Researcher: How does an antibody grip a surface crowded with carboxylates, which are costly to bury, and interspersed with hydrophobic patches? The target is an N-acetyltransferase domain-containing protein from Methanohalophilus, possibly just one domain of it.

Target: MELVEILWTEGLDSFDEVYQVRKEVFIGEQDVPEELEIDEIDSIATHITLFDKNRPIATGRLFKKNDTYYIGRVCVLSNSRG

Starting Fv: VH: QVQLQQSGAELVKPGASVKLSCKASGYTLKDYAVNWVRQRPEQGLEWIGWIDAYYDVTQYNEKFKGKATLTTDTSSSTAYMQLSRLTSEDSAVYFCARIESRLAFGYWGQGTLVTVSA VL: DIVMTQSPATLSVTPGDRVSLSCRASQSVKKFLHWYQQKSHESPRLLIKYASELASGIPSRFSGSGSGSDFTLSINSVEPEDVGVYYCQNSYGKSYTFGAGTKLELK

Predicted complex (target, then binder):
């Protein structure tokens, strides 16, 4: 990786990239895992997406309930972990 | 097979409250939020809000804040909506719904008719 | 809130007609636009998800197109059982809004 770009978005603003990473992590699954599917939490969450050039390679989501932050849907492509 | 079974029709007086139920079967209630939708007589559909039982998080349409309260009981696989301080404007059919995929509502309960009569 | 505007309000058709129903959003919803059919005294039924994906069990005469703010539901050969009200719905925003509906009726 030459340079990793970081993008923070709200709700579904960059969801194509988020969904792409989630889908690629689960290549080979017989059933579509729940982690692949967009849910209502995604509509209110903040999303981080990491890019290798123009390719999204990792994602995670963050949302706040009261004074607690929840992090979830953390997905990292295996080819980009080196 | 996913099913959402709603409680029976309600006839209530103005100023009262009512608690509607939506029993989920064929899936685990914590895995999917329950959405609620209102349809007043001869009118369209209005989204009320959703509740996520895993995080115990709700999102409401601003129009229904203070009117609707969403809760769940995961041990009975049931979502609830309480409607408070009822007026004739609250007379409607109330549906519960769940996403299938793409945030689209693929599963709907049969609806509960609420009639507010003086 | 994102306002969904459907047209026409009522569409009178003959079986076999090709028809198109319009849905416009007050701002971009990307492809997070869904179509439902509601027959008299029934719950809504999902027809099209994500602008153009046919829902399970829906006949192929139904199709959806569009993205951003301008969407179309098409029926390439209307059948008598297609009578009902058709709603579009945005799920892009935090508040999921429906259009007012298009009533499809037979002449």
């Amino acid at each position: 990786m030459e340079l990793v770009e970081i993008l923070w978005t709200e709700g579904l603003d960059s969801f194509d990239e988020v969904y792409q990473v989630r889908k690629e992590v689960f290549i080979g699954e017989q059933d579509v895992p729940e982690e692949l599917e967009i849910d209502e939490i995604d509509s209110i969450a903040t999303h981080i997406t990491l890019f290798d050039k123009n390719r999204p390679i990792a994602t995670g989501r963050l949302f706040k309930k009261n004074d607690t932050y929840y992090i979830g849907r953390v997905c990292v492509l295996s080819n980009s972990r080196g | 097979q996913v099913q959402l079974q709603q409680s029976g029709a309600e006839l209530v007086k103005p100023g009262a409250s009512v608690k509607l139920s939506c029993k989920a079967s064929g899936y685990t209630l914590k895995d999917y939020a329950v959405n609620w939708v209102r349809q007043r007589p001869e009118q369209g559909l209005e989204w009320i809000g959703w509740i996520d039982a895993y995080y115990d998080v709700t999102q409401y349409n601003e129009k229904f804040k203070g009117k609707a309260t969403l809760t769940t009981d995961t041990s009975s696989s049931t979502a609830y909506m309480q409607l408070s301080r009822l007026t004739s404007e609250d007379s409607a059919v109330y549906f519960c719904a769940r996403i299938e995929s793409r945030l689209a509502f693929g599963y709907w309960g049969q609806g509960t008719l609420v009639t507010v009569s003086a | 809130d994102i306002v969904m505007t459907q047209s026409p309000a009522t569409l009178s058709v003959t079986p076999g007609d090709r028809v198109s129903l319009s849905c416009r959003a007050s701002q971009s919803v990307k492809k997070f636009l869904h179509w439902y059919q509601q027959k008299s005294h029934e719950s809504p039924r999902l027809l099209i998800k994500y602008a153009s994906e046919l829902a399970s069990g829906i006949p192929s005469r139904f199709s959806g197109s569009g993205s951003g703010s301008d969407f179309t539901l098409s029926i390439n050969s209307v059948e008598p059982e297609d009578v009902g009200v058709y709603y579009c719905q945005n799920s892009y925003g935090k508040s999921y809004t429906f259009g007012a509906g298009t009533k499809l009726e037979l002449k």

Modeller: Every structure, and every gain, loss or tie, is computed rather than measured. H: and L: mark the antibody's heavy and light chains, and unprefixed residues are the target's. Numbering is sequential along each chain. The starting Fv is our first baseline.

Researcher: What happens with H:Y55I, H:S101D and L:K30R?

Modeller: The variant ranks lower. In CDR-H2, H:Ile55 keeps the tyrosine's contacts with Ile41, Phe63 and Tyr70, and L:Arg30 gains a salt bridge to Asp16. But H:Asp101 loses the serine's contact with Glu37, and its negative charge may suit this acidic stretch poorly.

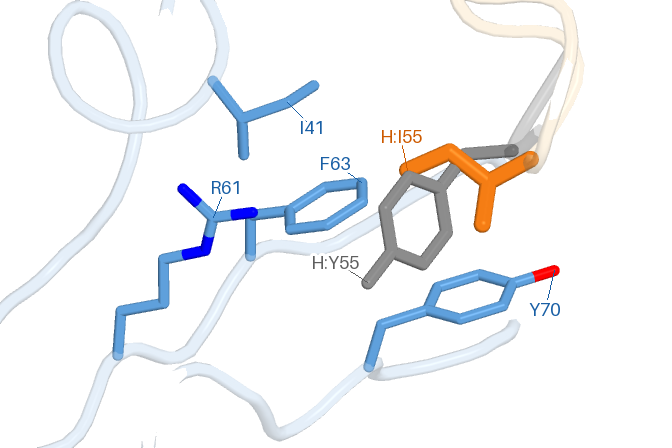
H:Y55I beside Ile41, Phe63 and Tyr70, with the old side chain gray, the new one orange and target residues blue. Throughout, dashed lines are the polar contacts of just the one model drawn; the text goes by what most predictions agree on, which may be fewer bonds.

Researcher: And H:V57F, H:I99Y and H:S101Y?

Modeller: Computed binding holds about level, so the baseline stays. H:Phe57 reaches beyond Lys65 to Ile44 and Phe63. In CDR-H3, H:Tyr99 adds hydrogen bonds to the Glu35 and Ile38 backbone, and H:Tyr101 bonds to Glu34. Lost contacts with Glu37 and Ile38 may offset these gains.

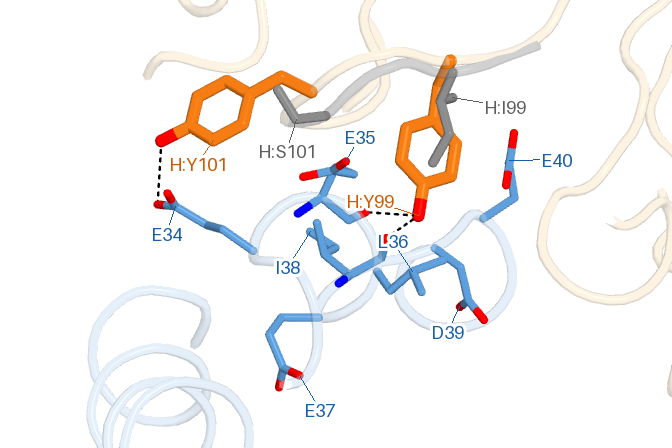
H:I99Y and H:S101Y along the stretch from Glu34 to Glu40.

Researcher: What about H:D31E, L:Y92F and L:Y96G?

Modeller: The ranking is essentially unchanged. Neither acid at H:31 steadily touches the target. In CDR-L3, L:Phe92 loses the hydrogen bond to Asp13, while L:Gly96 gives up both Glu40 and Ser43, suggesting that these tyrosines' hydrogen bonds are dispensable.

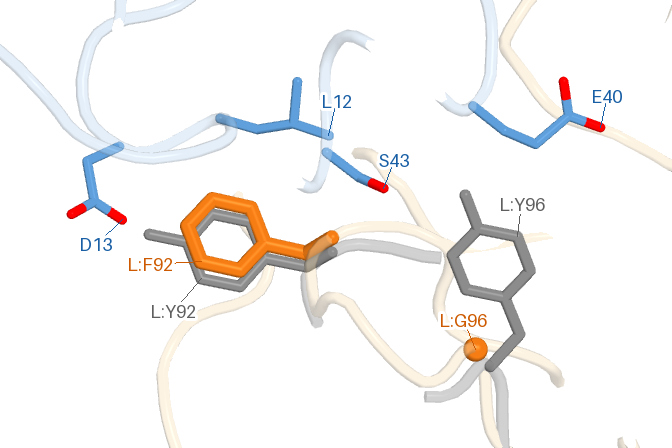
L:Y92F and L:Y96G near Leu12, Asp13, Glu40 and Ser43.

Researcher: How do L:S91K, L:G93P and L:K94E fare?

Modeller: They are predicted to diminish binding. L:Lys91 gains a hydrogen bond to Ser43 and L:Pro93 stays peripheral, but L:Glu94 touches Ser43 where the lysine lay against Ile44. Losing that hydrophobic contact while adding a carboxylate could explain the drop.

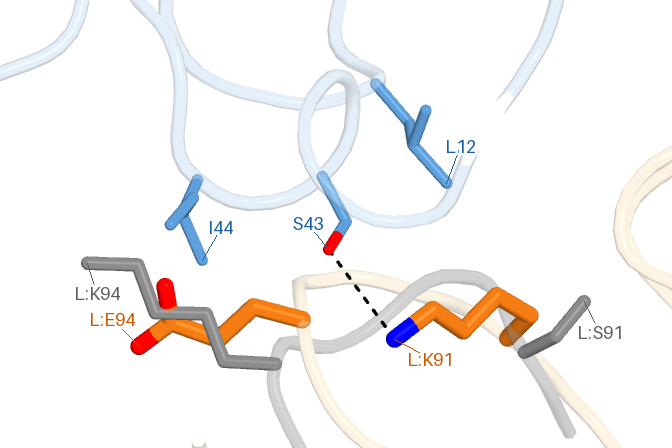
L:K94E and L:S91K with Leu12, Ser43 and Ile44.

Researcher: Suppose we take H:Y55F with H:L103V.

Modeller: Computed binding goes down. H:Phe55 retains the hydrophobic contacts but loses the backbone hydrogen bond to Lys65. The shorter H:Val103 only grazes Ile38, Asp39 and Glu40, where leucine rested firmly. Either loss could matter.

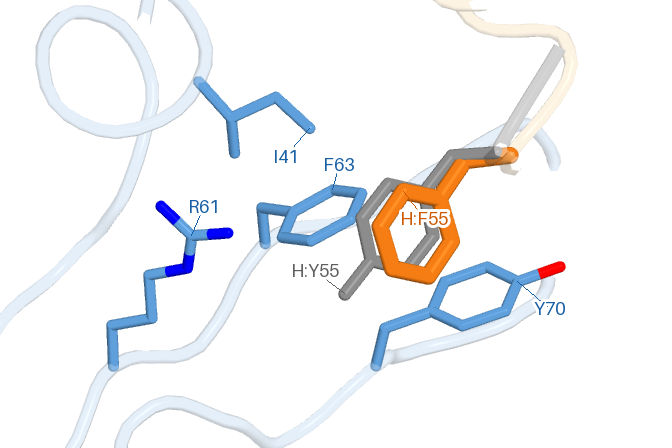
H:Y55F next to Ile41, Phe63 and Tyr70.

Researcher: What of H:L103I, L:F32Y and L:G93S?

Modeller: This variant roughly ties with the baseline and is not kept. H:Ile103 holds Ile38 and Asp39, though not Glu40. L:Tyr32 covers Leu12 and Ile38 as phenylalanine did, and L:Ser93 remains marginal. Largely preserved packing may explain the tie.

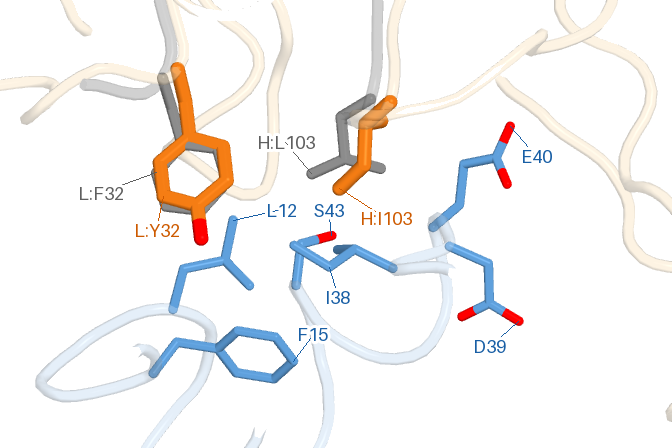
H:L103I and L:F32Y around Leu12, Ile38, Asp39 and Glu40.

Researcher: And H:V57L, L:Y92K and L:Y96F?

Modeller: That ranks higher and becomes the baseline. H:Leu57 extends from Lys65 onto the hydrophobic Ile41 and Phe63. L:Lys92 still meets Leu12 and replaces the hydrogen bond to Asp13 with a salt bridge. L:Phe96 lies against Glu40 and Ser43 without the former hydrogen bond. Better packing and charge pairing plausibly both contribute.

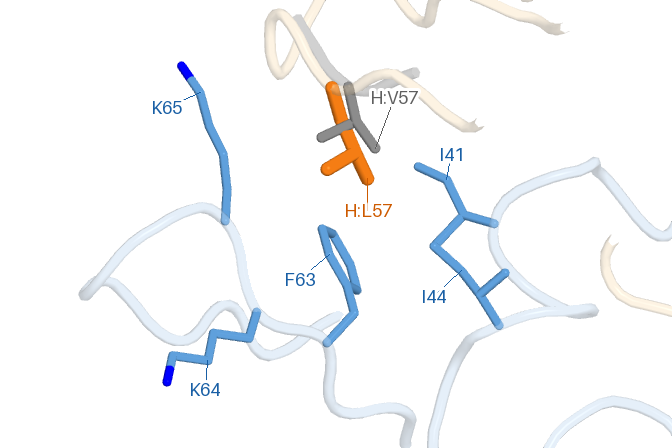
H:V57L beside Ile41, Phe63 and Lys65.

Researcher: What do H:I99R and H:R102F do?

Modeller: They are predicted to boost binding, and both carry forward. Isoleucine merely rested against Asp39 and Glu40. H:Arg99 adds a salt bridge to Glu40 and hydrogen bonds to the backbone of Glu35, Leu36 and Ile38, as suits a cationic donor among oxygens. H:Phe102 trades a backbone hydrogen bond to Glu37 for contact with Ile38, and H:Tyr32 now engages Glu35 and Leu36.

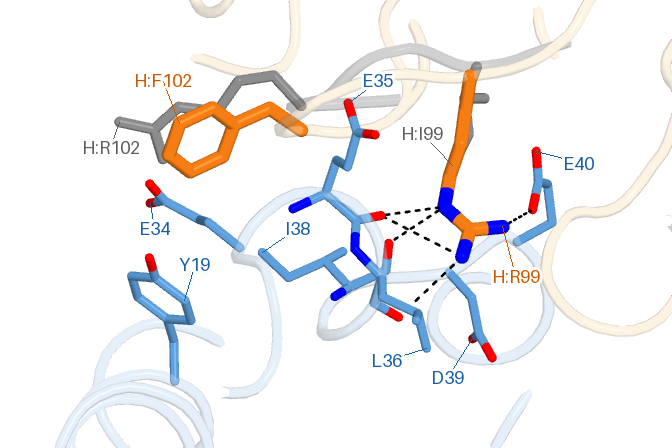
H:I99R and H:R102F with Glu35, Leu36, Ile38 and Glu40.

Researcher: How about H:E100H, L:K30D and L:F32W?

Modeller: Computed binding goes up, making this the baseline. In CDR-L1, the larger L:Trp32 spans Phe15 as well as Leu12. H:His100 and L:Asp30 only brush the target, like their predecessors. The added aromatic contact is a plausible cause, though the charge changes cannot be separated from it.

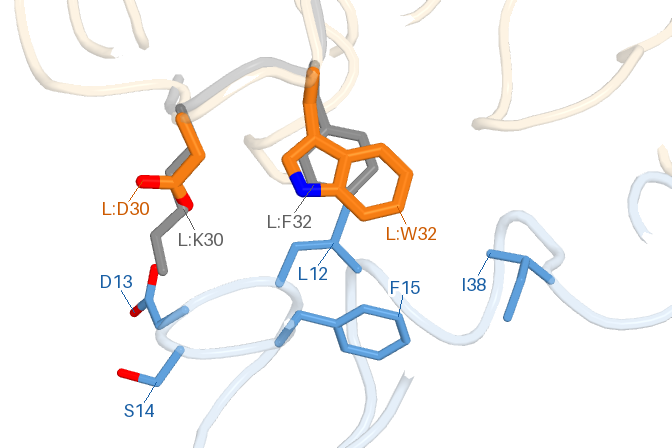
L:F32W and L:K30D near Leu12, Asp13 and Phe15.

Researcher: And H:Q59L, L:Y50F and L:F96W?

Modeller: The ranking hardly moves, so the baseline stands. H:Leu59 meets Ile44 as glutamine did, L:Phe50 loses only a faint contact with Asp16, and L:Trp96 keeps Glu40 but not Ser43. These positions seem to allow some latitude.

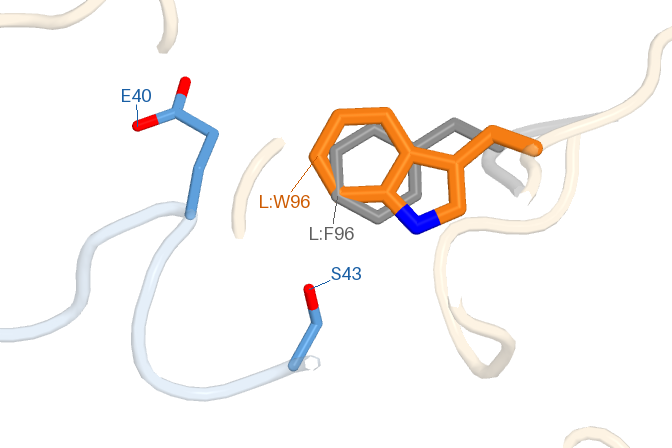
L:F96W beside Glu40 and Ser43.

Researcher: What follows from H:Y32F, H:D56N and H:R99F?

Modeller: The variant ranks far lower. H:Phe32 preserves the contacts with Glu35 and Leu36, but H:Phe99 can supply neither arginine's salt bridge nor its hydrogen bonds. Neutral H:Asn56 also loses the salt bridge and backbone hydrogen bond to Lys65. Stripping both polar anchors probably accounts for the fall.

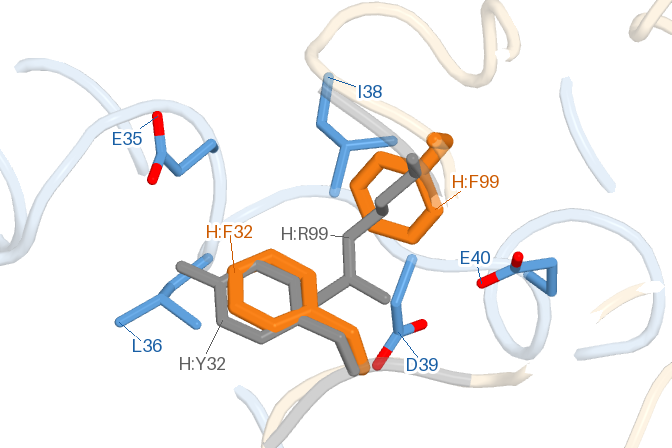
H:R99F and H:Y32F with Glu35, Leu36, Ile38 and Glu40.

Researcher: Consider H:L57W, H:R99A and H:L103V.

Modeller: Computed binding goes down sharply. H:Trp57 adds Ile44 to leucine's contacts, and H:Val103 keeps its predecessor's partners. H:Ala99, however, scarcely reaches Glu40, and the salt bridge from H:Asp56 to Lys65 disappears. The same two anchors suffer again, so their individual worth remains uncertain.

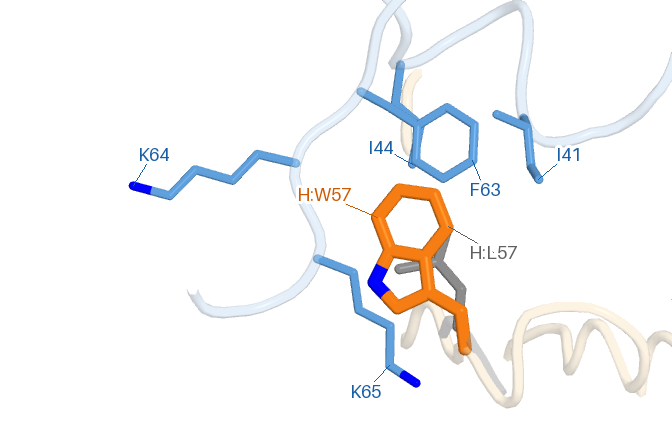
H:L57W among Ile41, Ile44, Phe63 and Lys65.

Researcher: What about H:D52W, H:Y55H and L:S91G?

Modeller: These are predicted to diminish binding. H:Trp52 removes a like-charge approach to Asp39, and L:Gly91 stays marginal. But the smaller, more polar H:His55 loses Phe63 and Tyr70, and H:Trp50 comes off Ile41. Poorer hydrophobic coverage may outweigh the relief from repulsion.

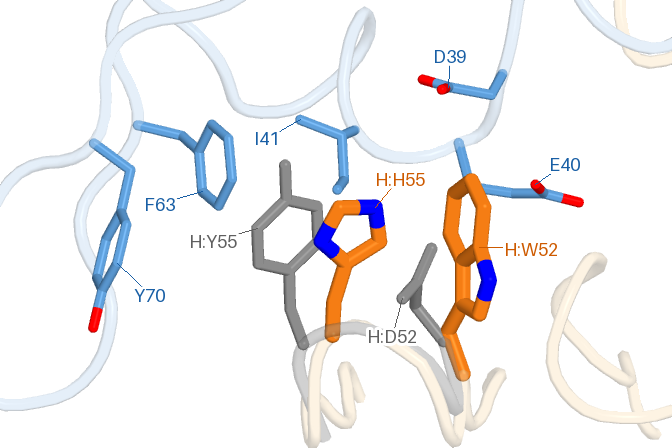
H:Y55H and H:D52W near Asp39, Ile41, Phe63 and Tyr70.

Researcher: And H:A33Y, H:W50Y and L:F96K?

Modeller: That ranks much lower. H:Tyr33 adds Ile41 to alanine's Glu40 contact, but H:Tyr50 loses tryptophan's hold on Ile41 and Ile44. L:Lys96 hydrogen-bonds to Ser43 and leaves Glu40, forming no salt bridge. Disrupted packing at the center of the site is a likely cause.

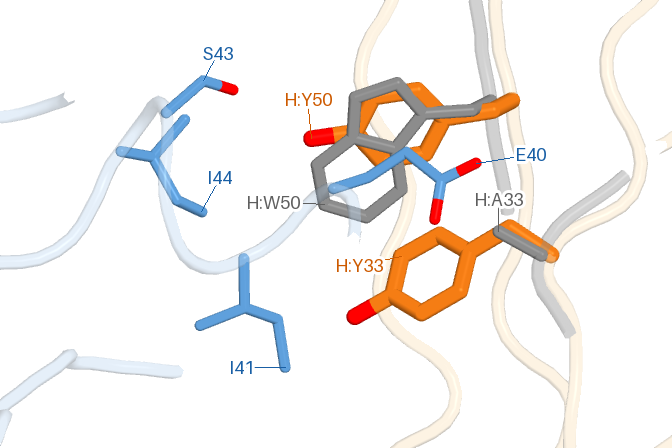
H:W50Y and H:A33Y with Glu40, Ile41 and Ile44.

Researcher: How do H:L57N, L:D30S and L:G93Y compare?

Modeller: Computed binding goes down. L:Ser30 gains a hydrogen bond to Asp16 and L:Tyr93 reaches Asp13, yet polar H:Asn57 loses Phe63, and H:Asp56 loses its salt bridge. The gains at the edge apparently fail to compensate.

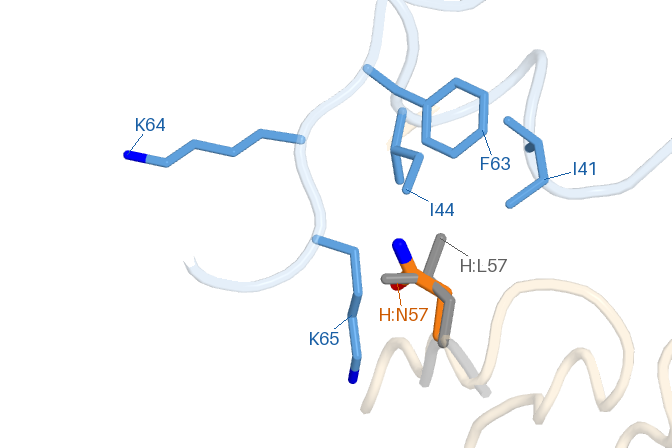
H:L57N beside Ile41, Phe63 and Lys65.

Researcher: Which design is best overall?

Modeller: The one carrying H:V57L, H:I99R, H:E100H, H:R102F, L:K30D, L:F32W, L:Y92K and L:Y96F. It ranks far higher than the start, with a confidently predicted interface.

Final Fv: VH: QVQLQQSGAELVKPGASVKLSCKASGYTLKDYAVNWVRQRPEQGLEWIGWIDAYYDLTQYNEKFKGKATLTTDTSSSTAYMQLSRLTSEDSAVYFCARRHSFLAFGYWGQGTLVTVSA VL: DIVMTQSPATLSVTPGDRVSLSCRASQSVDKWLHWYQQKSHESPRLLIKYASELASGIPSRFSGSGSGSDFTLSINSVEPEDVGVYYCQNSKGKSFTFGAGTKLELK

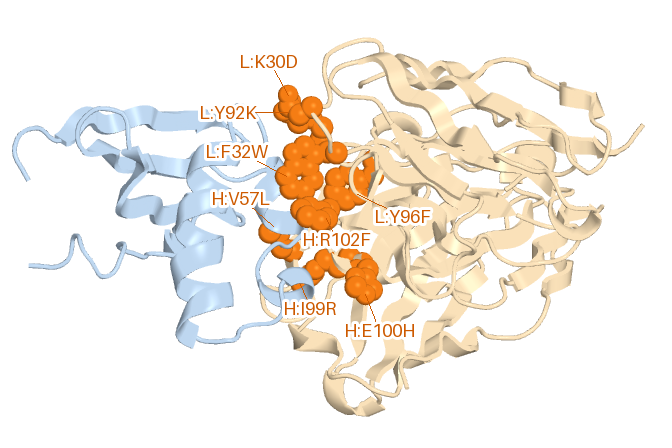
The final complex, with the target pale blue, the binder pale orange and side chains that differ from the start as orange spheres.

Researcher: So what does this target want from a binder?

Modeller: The predictions favor well-placed charges surrounded by hydrophobic packing, though the substitutions came in groups and individual credit is inferred. H:Arg99 pairs with Glu40 and bonds to the nearby backbone, H:Asp56 pairs with Lys65, and L:Lys92 with Asp13. H:Asn35 also hydrogen-bonds to Glu40.

For packing, they favor aromatic H:Trp50 and H:Tyr55 with aliphatic H:Leu57 across Ile41, Ile44, Phe63 and Tyr70. Leucine suits H:103 against Ile38, tryptophan suits L:32 over Leu12 and Phe15, and H:Phe102 ends up against Tyr19 and Glu34.

They argue against removing the charged anchors, shrinking H:Trp50 or H:Leu103, placing small polar side chains at H:55 or H:57, and adding acids at H:101 or L:94. Extra hydrogen bonds at the edge appear to be a poor trade for those central contacts.